# Designing a nanobody against Clostridium YjcQ

The nanobody covers a patch of the Clostridium protein YjcQ where the end of a helix near the N-terminus meets a loop leading into a helix near the C-terminus. This surface offers exposed backbone, a tyrosine ring, some aliphatic side chains and positively charged arginines. All structures and binding effects described here are computed predictions, not measurements.

Target sequence: MNKNFKEIMIKVLKDIGEGKEPKYNRYSVSEGYFSSILDYIRNKDFARGMSVIRSSKTSSERVSGYMNPYLTRSGVTYLNKNI

Starting nanobody: QVQLVESGGGLVQAGGSLRLSCAASGRTSGIRIMGWFRQAPGKEREIVGAIRLSTGSTYYADSVRGRVTISRDYAQNTVYLQMNSLKPEDTAVYYCAALPPNMALSEVEEDDFDYWGQGTQVTVSS

Structure prediction before any mutation:
């Protein structure tokens, strides 16, 4: 994980912990880059309540949205370690 | 910077009901989760339940599930613990606690909570 990716991911986790909806434009990144950050967070189980983003009105099965994200214990521990 | 004050404790007969209140004051805007804990004589403090203030979602420990309800009053920064069908084993000091980060309710533990009330005694007579 490169340094910039980690810095943005930490900002996303902080926002989730503060009850703020994480949106890609708050972090000055593309939707695609933001999606890879959310995937990493989900794969590490740092947060829950996030959904796969639906990206198209065509036959594509990518659903856009989230459901009140919150931190797991792993996410809280990671934030405390990387303040 | 957050003060928590419990009230509503007292003596109640087995099978009875009691409603505890927890009033929060100070810089409460940073609090996302409120919890109720209890400590019976000679036992470690244990969670009773928790509520996420933003959604009203609740979690209850198995020992009290079905007998307690946690609720909130948006306007008054107050959380309640309604206890029904009380048993002598529910005798304890009950504590209100507050947790700033928005984390999973089923994973919260005593050490996660930054702010604590002084506690209110509940005594259930047989």
């Amino acid at each position: 994980m490169n340094k910039n990716f980690k810095e943005i991911m930490i900002k996303v986790l902080k926002d989730i912990g503060e009850g703020k909806e994480p949106k890609y434009n708050r972090y000055s990144v593309s939707e695609g880059y933001f999606s890879s950050i959310l995937d990493y967070i989900r794969n590490k189980d740092f947060a829950r309540g996030m959904s796969v983003i639906r990206s198209s009105k065509t036959s594509s099965e990518r659903v856009s949205g989230y459901m009140n994200p919150y931190l797991t214990r792993s996410g809280v521990t990671y934030l405390n370690k990387n303040i | 910077q957050v003060q928590l004050v419990e009230s509503g404790g007292g003596l109640v007969q087995a099978g009875g009901s009691l409603r505890l209140s927890c009033a929060a004051s100070g810089r409460t805007s940073g609090i996302r989760i409120m919890g109720w804990f209890r400590q019976a004589p000679g036992k470690e403090r244990e969670i009773v339940g928790a509520i996420r203030l933003s959604t009203g979602s609740t979690y209850y420990a198995d020992s009290v599930r079905g007998r307690v309800t946690i609720s909130r009053d948006y306007a008054q920064n107050t959380v309640y613990l309604q206890m029904n069908s009380l048993k002598p084993e529910d005798t304890a000091v009950y504590y209100c606690a507050a947790l700033p980060p928005n984390m999973a309710l089923s994973e919260v533990e005593e050490d996660d909570f930054d702010y604590w009330g002084q506690g209110t005694q509940v005594t259930v007579s047989s």

Numbering runs sequentially along each chain and follows no antibody scheme. At the start, the binder's CDR3 makes most of the contacts, running along target residues Pro69 to Arg73 and reaching across to Gly17. CDR1 meets target Glu18, and CDR2 meets target Tyr70. Each design makes one replacement in the reference, meaning the best design so far, and is compared with it.

## Design 1: N102S

Introduced into the reference, N102S produces a predicted loss in binding. The binder's Asn102, in CDR3, lies against target Gly17 and Tyr70. It forms backbone-to-backbone hydrogen bonds with Gly17 and Leu71, and also hydrogen bonds to the backbone of Pro69.

With serine, the complex cannot be modelled with confidence, so the new contacts are unknown. Serine is polar but shorter, and it plausibly cannot span the site as asparagine does. The starting design remains the reference.

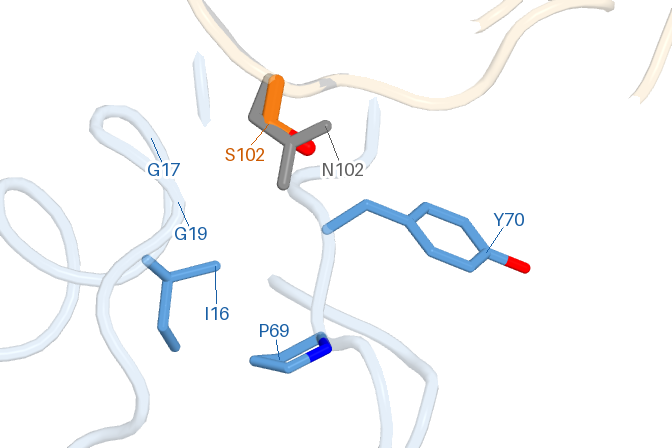
N102S near target Ile16, Gly17, Gly19, Pro69 and Tyr70, with the old side chain in gray, the new one in orange and target residues in blue. In every panel, a dashed line is a polar contact in that particular model; the text follows the consensus of the predictions, so the two can differ.

## Design 2: S106D

The S106D variant is assessed next, and its predicted binding is stronger than that of the reference. The binder's Ser106, in CDR3, has no lasting contact with the target, whereas aspartate comes just within reach of target Arg48.

No salt bridge appears, but a negative charge near an arginine may help through longer-range attraction. S106D is carried forward.

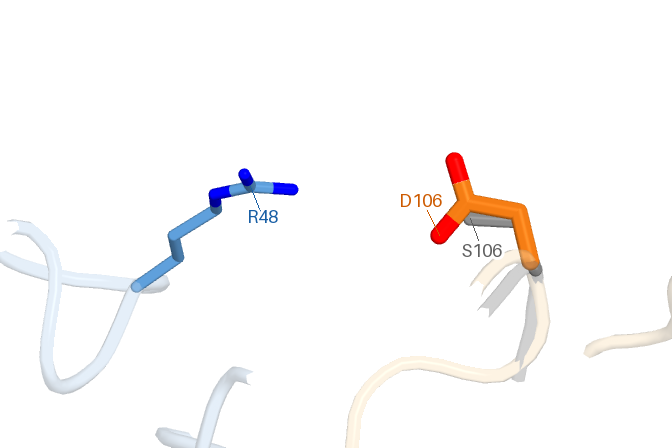
The S106D replacement with target Arg48.

## Design 3: R32N

The R32N variant shows better predicted binding. In CDR1, the binder's Arg32 rests against target Glu18 and hydrogen bonds to its backbone. Asparagine gives up that bond and only grazes Gly17, Glu18 and Gly19.

The contacts do not explain the gain. One possibility is that a long, flexible arginine costs more to hold in place than its interactions return. R32N joins S106D in the reference.

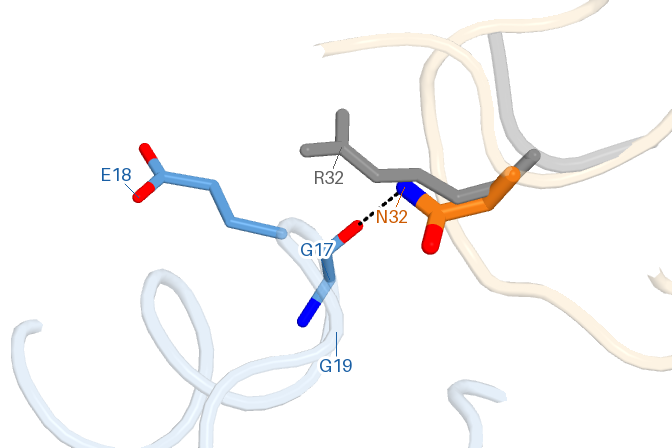
The R32N replacement with target Gly17, Glu18 and Gly19.

## Design 4: P101I

Our model estimates that P101I greatly boosts binding. The binder's Pro101, in CDR3, only brushes target Gly17. Isoleucine keeps that light contact and extends toward target Leu71 and Val76, while the binder's Met103 stops resting against target Arg73.

A branched hydrocarbon suits this nonpolar spot, but the new contacts are faint for so large an effect. Removing the proline ring also frees the backbone, which may let the loop settle more comfortably. P101I is kept, so the reference now carries S106D, R32N and P101I.

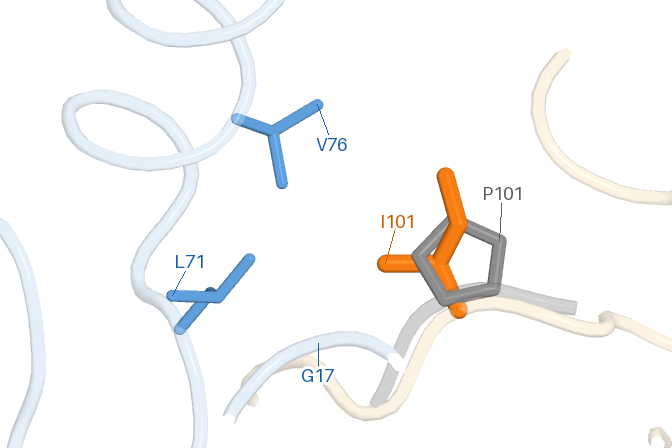
The P101I replacement with target Gly17, Leu71 and Val76.

## Design 5: E107H

Applied to the reference, E107H is predicted to disfavor binding. The binder's Glu107, in CDR3, lies along target Arg73 and shares hydrogen bonds with it that involve the backbone of each residue. Its salt bridge to target Arg48, present at the start, is already absent from the reference.

Histidine preserves the Arg73 contacts and adds one with target Thr72, so no missing contact accounts for the loss. A rigid ring may fit here less well than a flexible chain. Glu107 stays.

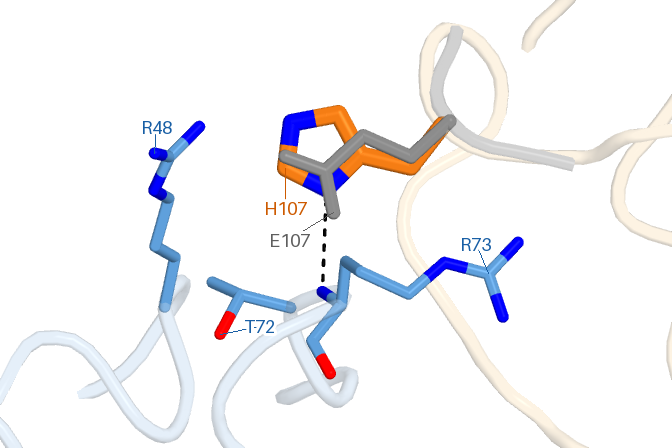
The E107H replacement with target Arg48, Thr72 and Arg73.

## Design 6: E107D

Incorporating E107D is expected to reduce affinity. Aspartate keeps the negative charge of the binder's Glu107, along with the same kinds of hydrogen bonding and side-chain contact with target Arg73.

The contacts again leave the loss unexplained, but charge alone is evidently not enough. Being one methylene shorter, aspartate may reach its partner only with some strain. The reference is unchanged.

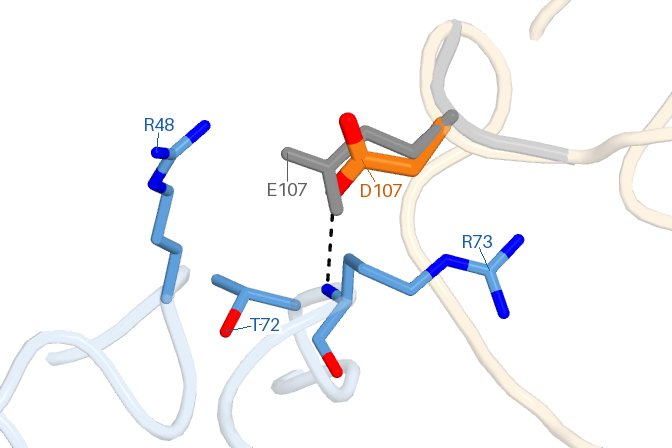
The E107D replacement with target Arg48, Thr72 and Arg73.

## Design 7: M103N

In the reference background, M103N produces a large loss in predicted binding. The binder's Met103, in CDR3, nestles against target Leu71 and Val76. Asparagine only skims these residues, along with Tyr70 and Arg73.

The change also spreads to the binder's Asn102. In the current reference that residue additionally hydrogen bonds to the backbone of target Ile16 and contacts Gly19, and both interactions disappear. The likely reading is that a long nonpolar side chain covers the hydrophobic patch and steadies its neighbor, which a short amide cannot do. Met103 is retained.

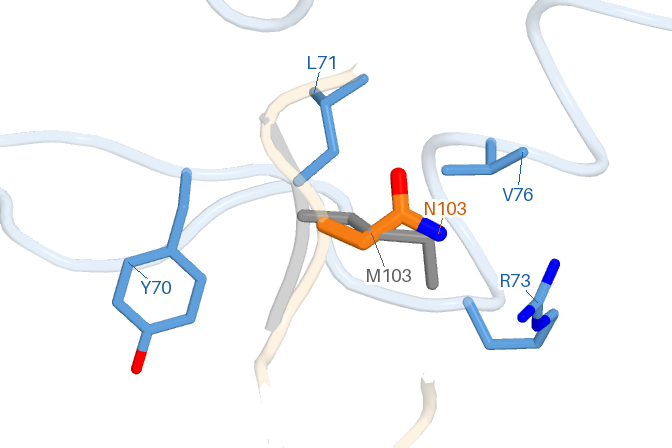
The M103N replacement with target Tyr70, Leu71, Arg73 and Val76.

## Design 8: A104V

For the A104V variant, computed binding is weaker than that of the reference. The binder's Ala104, in CDR3, sits against target Tyr70 and forms a backbone-to-backbone hydrogen bond with Leu71. Valine keeps both interactions and also meets target Thr72.

The added contact does not translate into a gain. Where the two backbones run this close together, a branched side chain may crowd the fit. Ala104 stays.

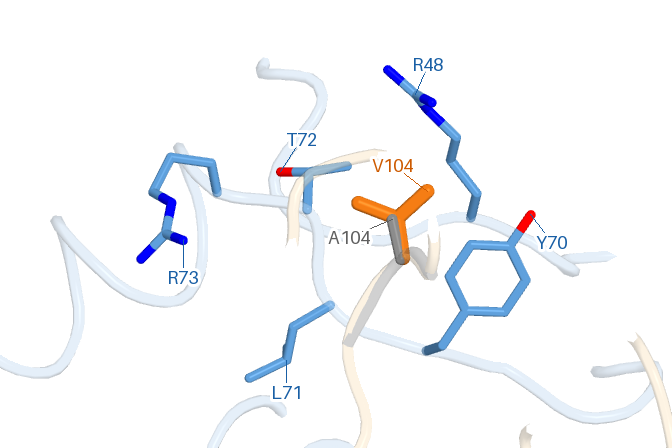
The A104V replacement with target Arg48, Tyr70, Leu71, Thr72 and Arg73.

## Design 9: E107Q

The E107Q variant shows essentially unchanged predicted binding. Glutamine keeps the hydrogen bonds that the binder's Glu107 makes with target Arg73, while its close contact shifts from Arg73 to Thr72.

Glutamine matches glutamate in length but has no charge. Together with the losses for histidine and aspartate, this suggests that length and shape matter more than charge at position 107. With no clear gain, the reference keeps glutamate.

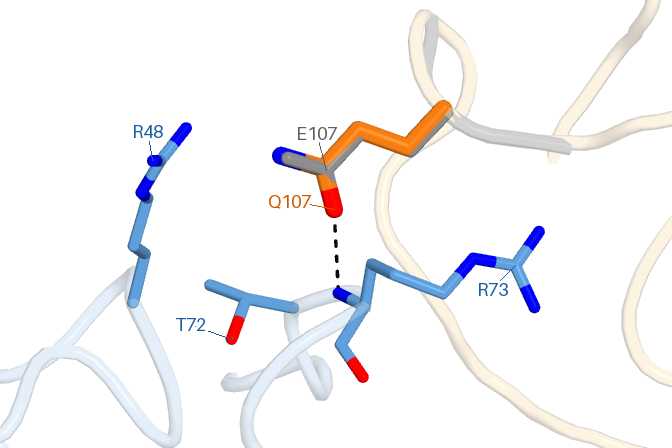
The E107Q replacement with target Arg48, Thr72 and Arg73.

## Design 10: N102H

Our model estimates that N102H sharply diminishes binding. Histidine retains most of what the binder's Asn102 does, hydrogen bonding with target Gly17, Pro69 and Leu71 and lying against Gly17, Gly19 and Tyr70. However, the hydrogen bond to the backbone of Ile16 is gone, and the binder's Arg52 loses its contact with Tyr70.

The asparagine amide seems well sized to link the Ile16 and Pro69 backbones. A bulkier ring cannot reproduce that geometry and may disturb the fit around Tyr70. Asn102 is retained.

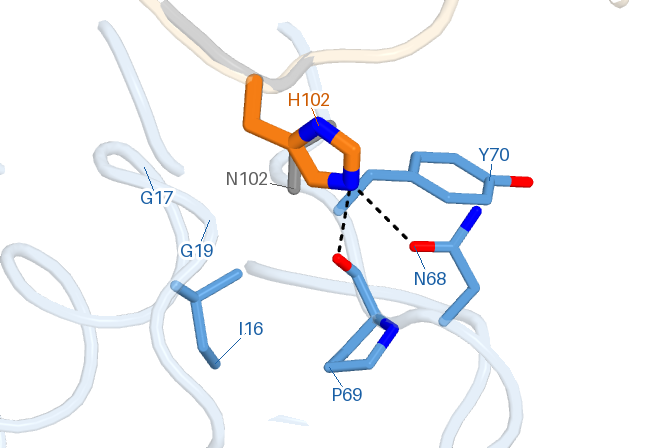
The N102H replacement with target Ile16, Gly17, Gly19, Asn68, Pro69 and Tyr70.

## Design 11: D112N

Applied to the reference, D112N strongly disfavors binding in the prediction. The binder's Asp112, in CDR3, forms a salt bridge with target Arg73, whereas asparagine holds no stable contact with the target.

The binder's Glu109 regains the salt bridge to Arg73 that it had at the start, but this does not make up the loss. Since aspartate and asparagine are nearly the same size, the result points to a need for negative charge at this particular position. Asp112 stays.

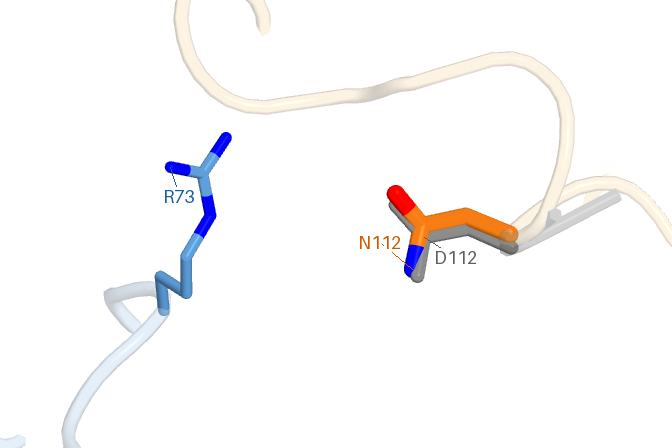
The D112N replacement with target Arg73.

## Design 12: I31V

Incorporating I31V is expected to leave affinity about the same. Neither isoleucine nor valine at this CDR1 position of the binder makes a persistent contact with the target.

Trimming a single carbon from a side chain outside the interface plausibly changes little. The reference keeps Ile31.

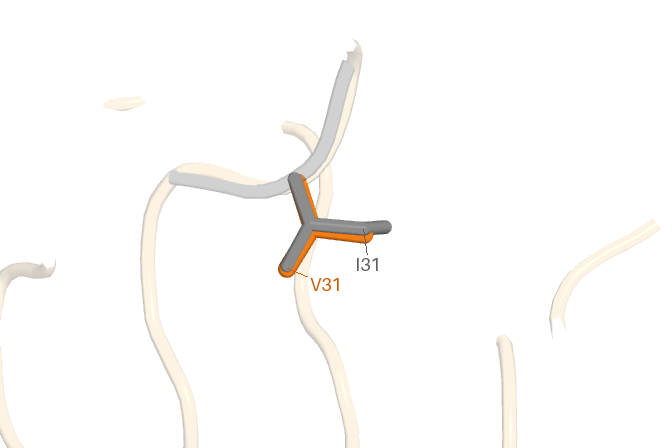
The I31V replacement, with no target residue close enough to be drawn.

## Design 13: R52W

Introduced into the reference, R52W produces a steep drop in predicted binding. The binder's Arg52, in CDR2, leans on target Tyr70, and tryptophan does so too, so the contacts alone do not explain the drop.

Arginine can lay its positively charged group against an aromatic ring. Tryptophan lacks that charge, and its rigid bulk may be hard to accommodate beside a tyrosine that CDR3 also touches. Arg52 is retained.

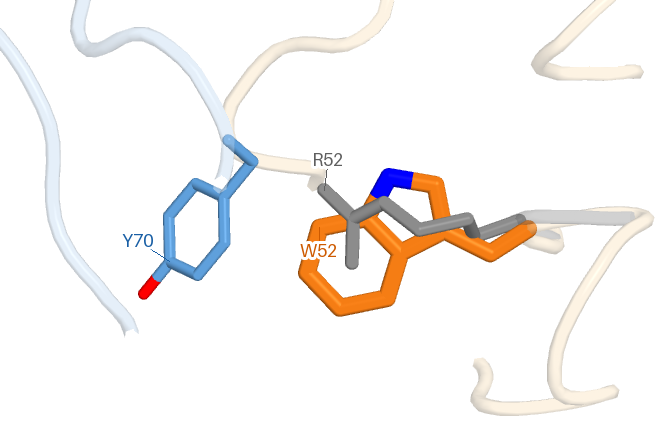
The R52W replacement with target Tyr70.

## Design 14: P100T

When the P100T variant is assessed, its modelled binding is on par with that of the reference. The binder's Pro100, in CDR3, makes only glancing contact with target Gly17, and threonine does the same.

Unlike isoleucine at position 101, threonine reaches no new target surface, which may be why removing this proline brings no benefit. Pro100 stays.

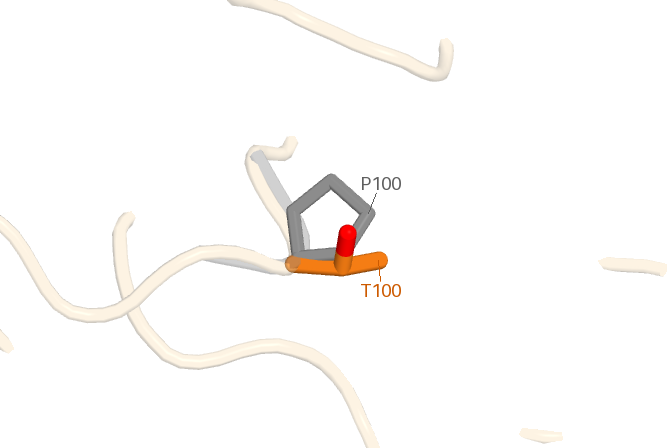
The P100T replacement, with no target residue close enough to be drawn.

## Design 15: N102Y

The N102Y variant shows much poorer predicted binding. The binder's Asn102 sits among target Gly17, Gly19 and Tyr70 and hydrogen bonds to the surrounding backbone. With tyrosine in its place, no reliable bound arrangement emerges.

A large aromatic ring probably has no room here. Since the smaller serine and the larger histidine also lose, the site appears to select for both the size and the hydrogen-bonding pattern of asparagine. The reference is unchanged.

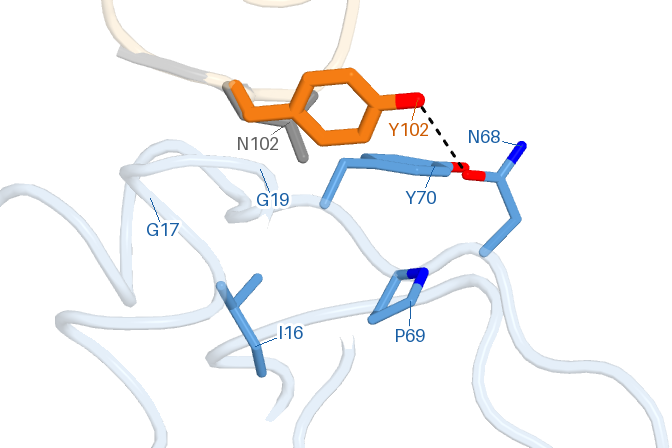
The N102Y replacement with target Ile16, Gly17, Gly19, Asn68, Pro69 and Tyr70.

## Design 16: T55V

Our model estimates that T55V does not appreciably change binding. The binder's Thr55, in CDR2, rests against target Asn68, and valine preserves that contact.

The two side chains have nearly the same shape, so the threonine hydroxyl appears to contribute little. Thr55 stays.

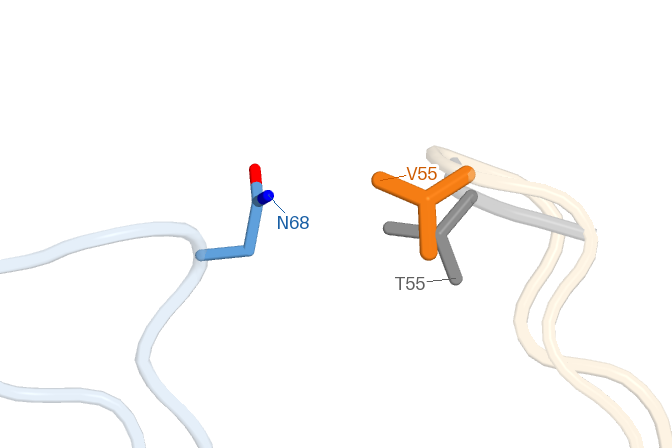
The T55V replacement with target Asn68.

## The resulting nanobody

The best design overall is design 4, which combines S106D, R32N and P101I. Its predicted binding is far better than that of the starting nanobody, and its interface is modelled with confidence.

Final sequence: QVQLVESGGGLVQAGGSLRLSCAASGRTSGINIMGWFRQAPGKEREIVGAIRLSTGSTYYADSVRGRVTISRDYAQNTVYLQMNSLKPEDTAVYYCAALPINMALDEVEEDDFDYWGQGTQVTVSS

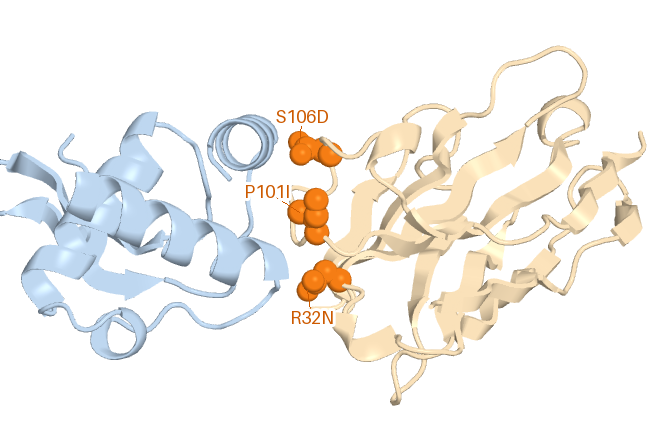
The whole final complex, with the target in pale blue, the binder in pale orange and the side chains that differ from the start as orange spheres.

## What this target wants from a binder

The predictions favor a CDR3 that hydrogen bonds along the target's exposed backbone. At its center is the binder's Asn102, linking target Ile16 and Gly17 to Pro69 and Leu71. Beside it, they favor a long nonpolar Met103 over target Leu71 and Val76, and a small Ala104 against Tyr70.

At target Arg73, they favor a negative charge at binder position 112 and a side chain of glutamate or glutamine length at 107. In CDR2, arginine at 52 suits target Tyr70, while threonine and valine serve equally at 55. Around the rim, the predicted gains come from isoleucine at 101, aspartate at 106 and asparagine at 32, although each touches the target only lightly.

The predictions disfavor shrinking or enlarging Asn102, putting a short polar residue at 103, branching at 104, aspartate or histidine at 107, neutralizing Asp112 and placing tryptophan at 52. An added contact is no guarantee of better predicted binding, and fit appears to count for more.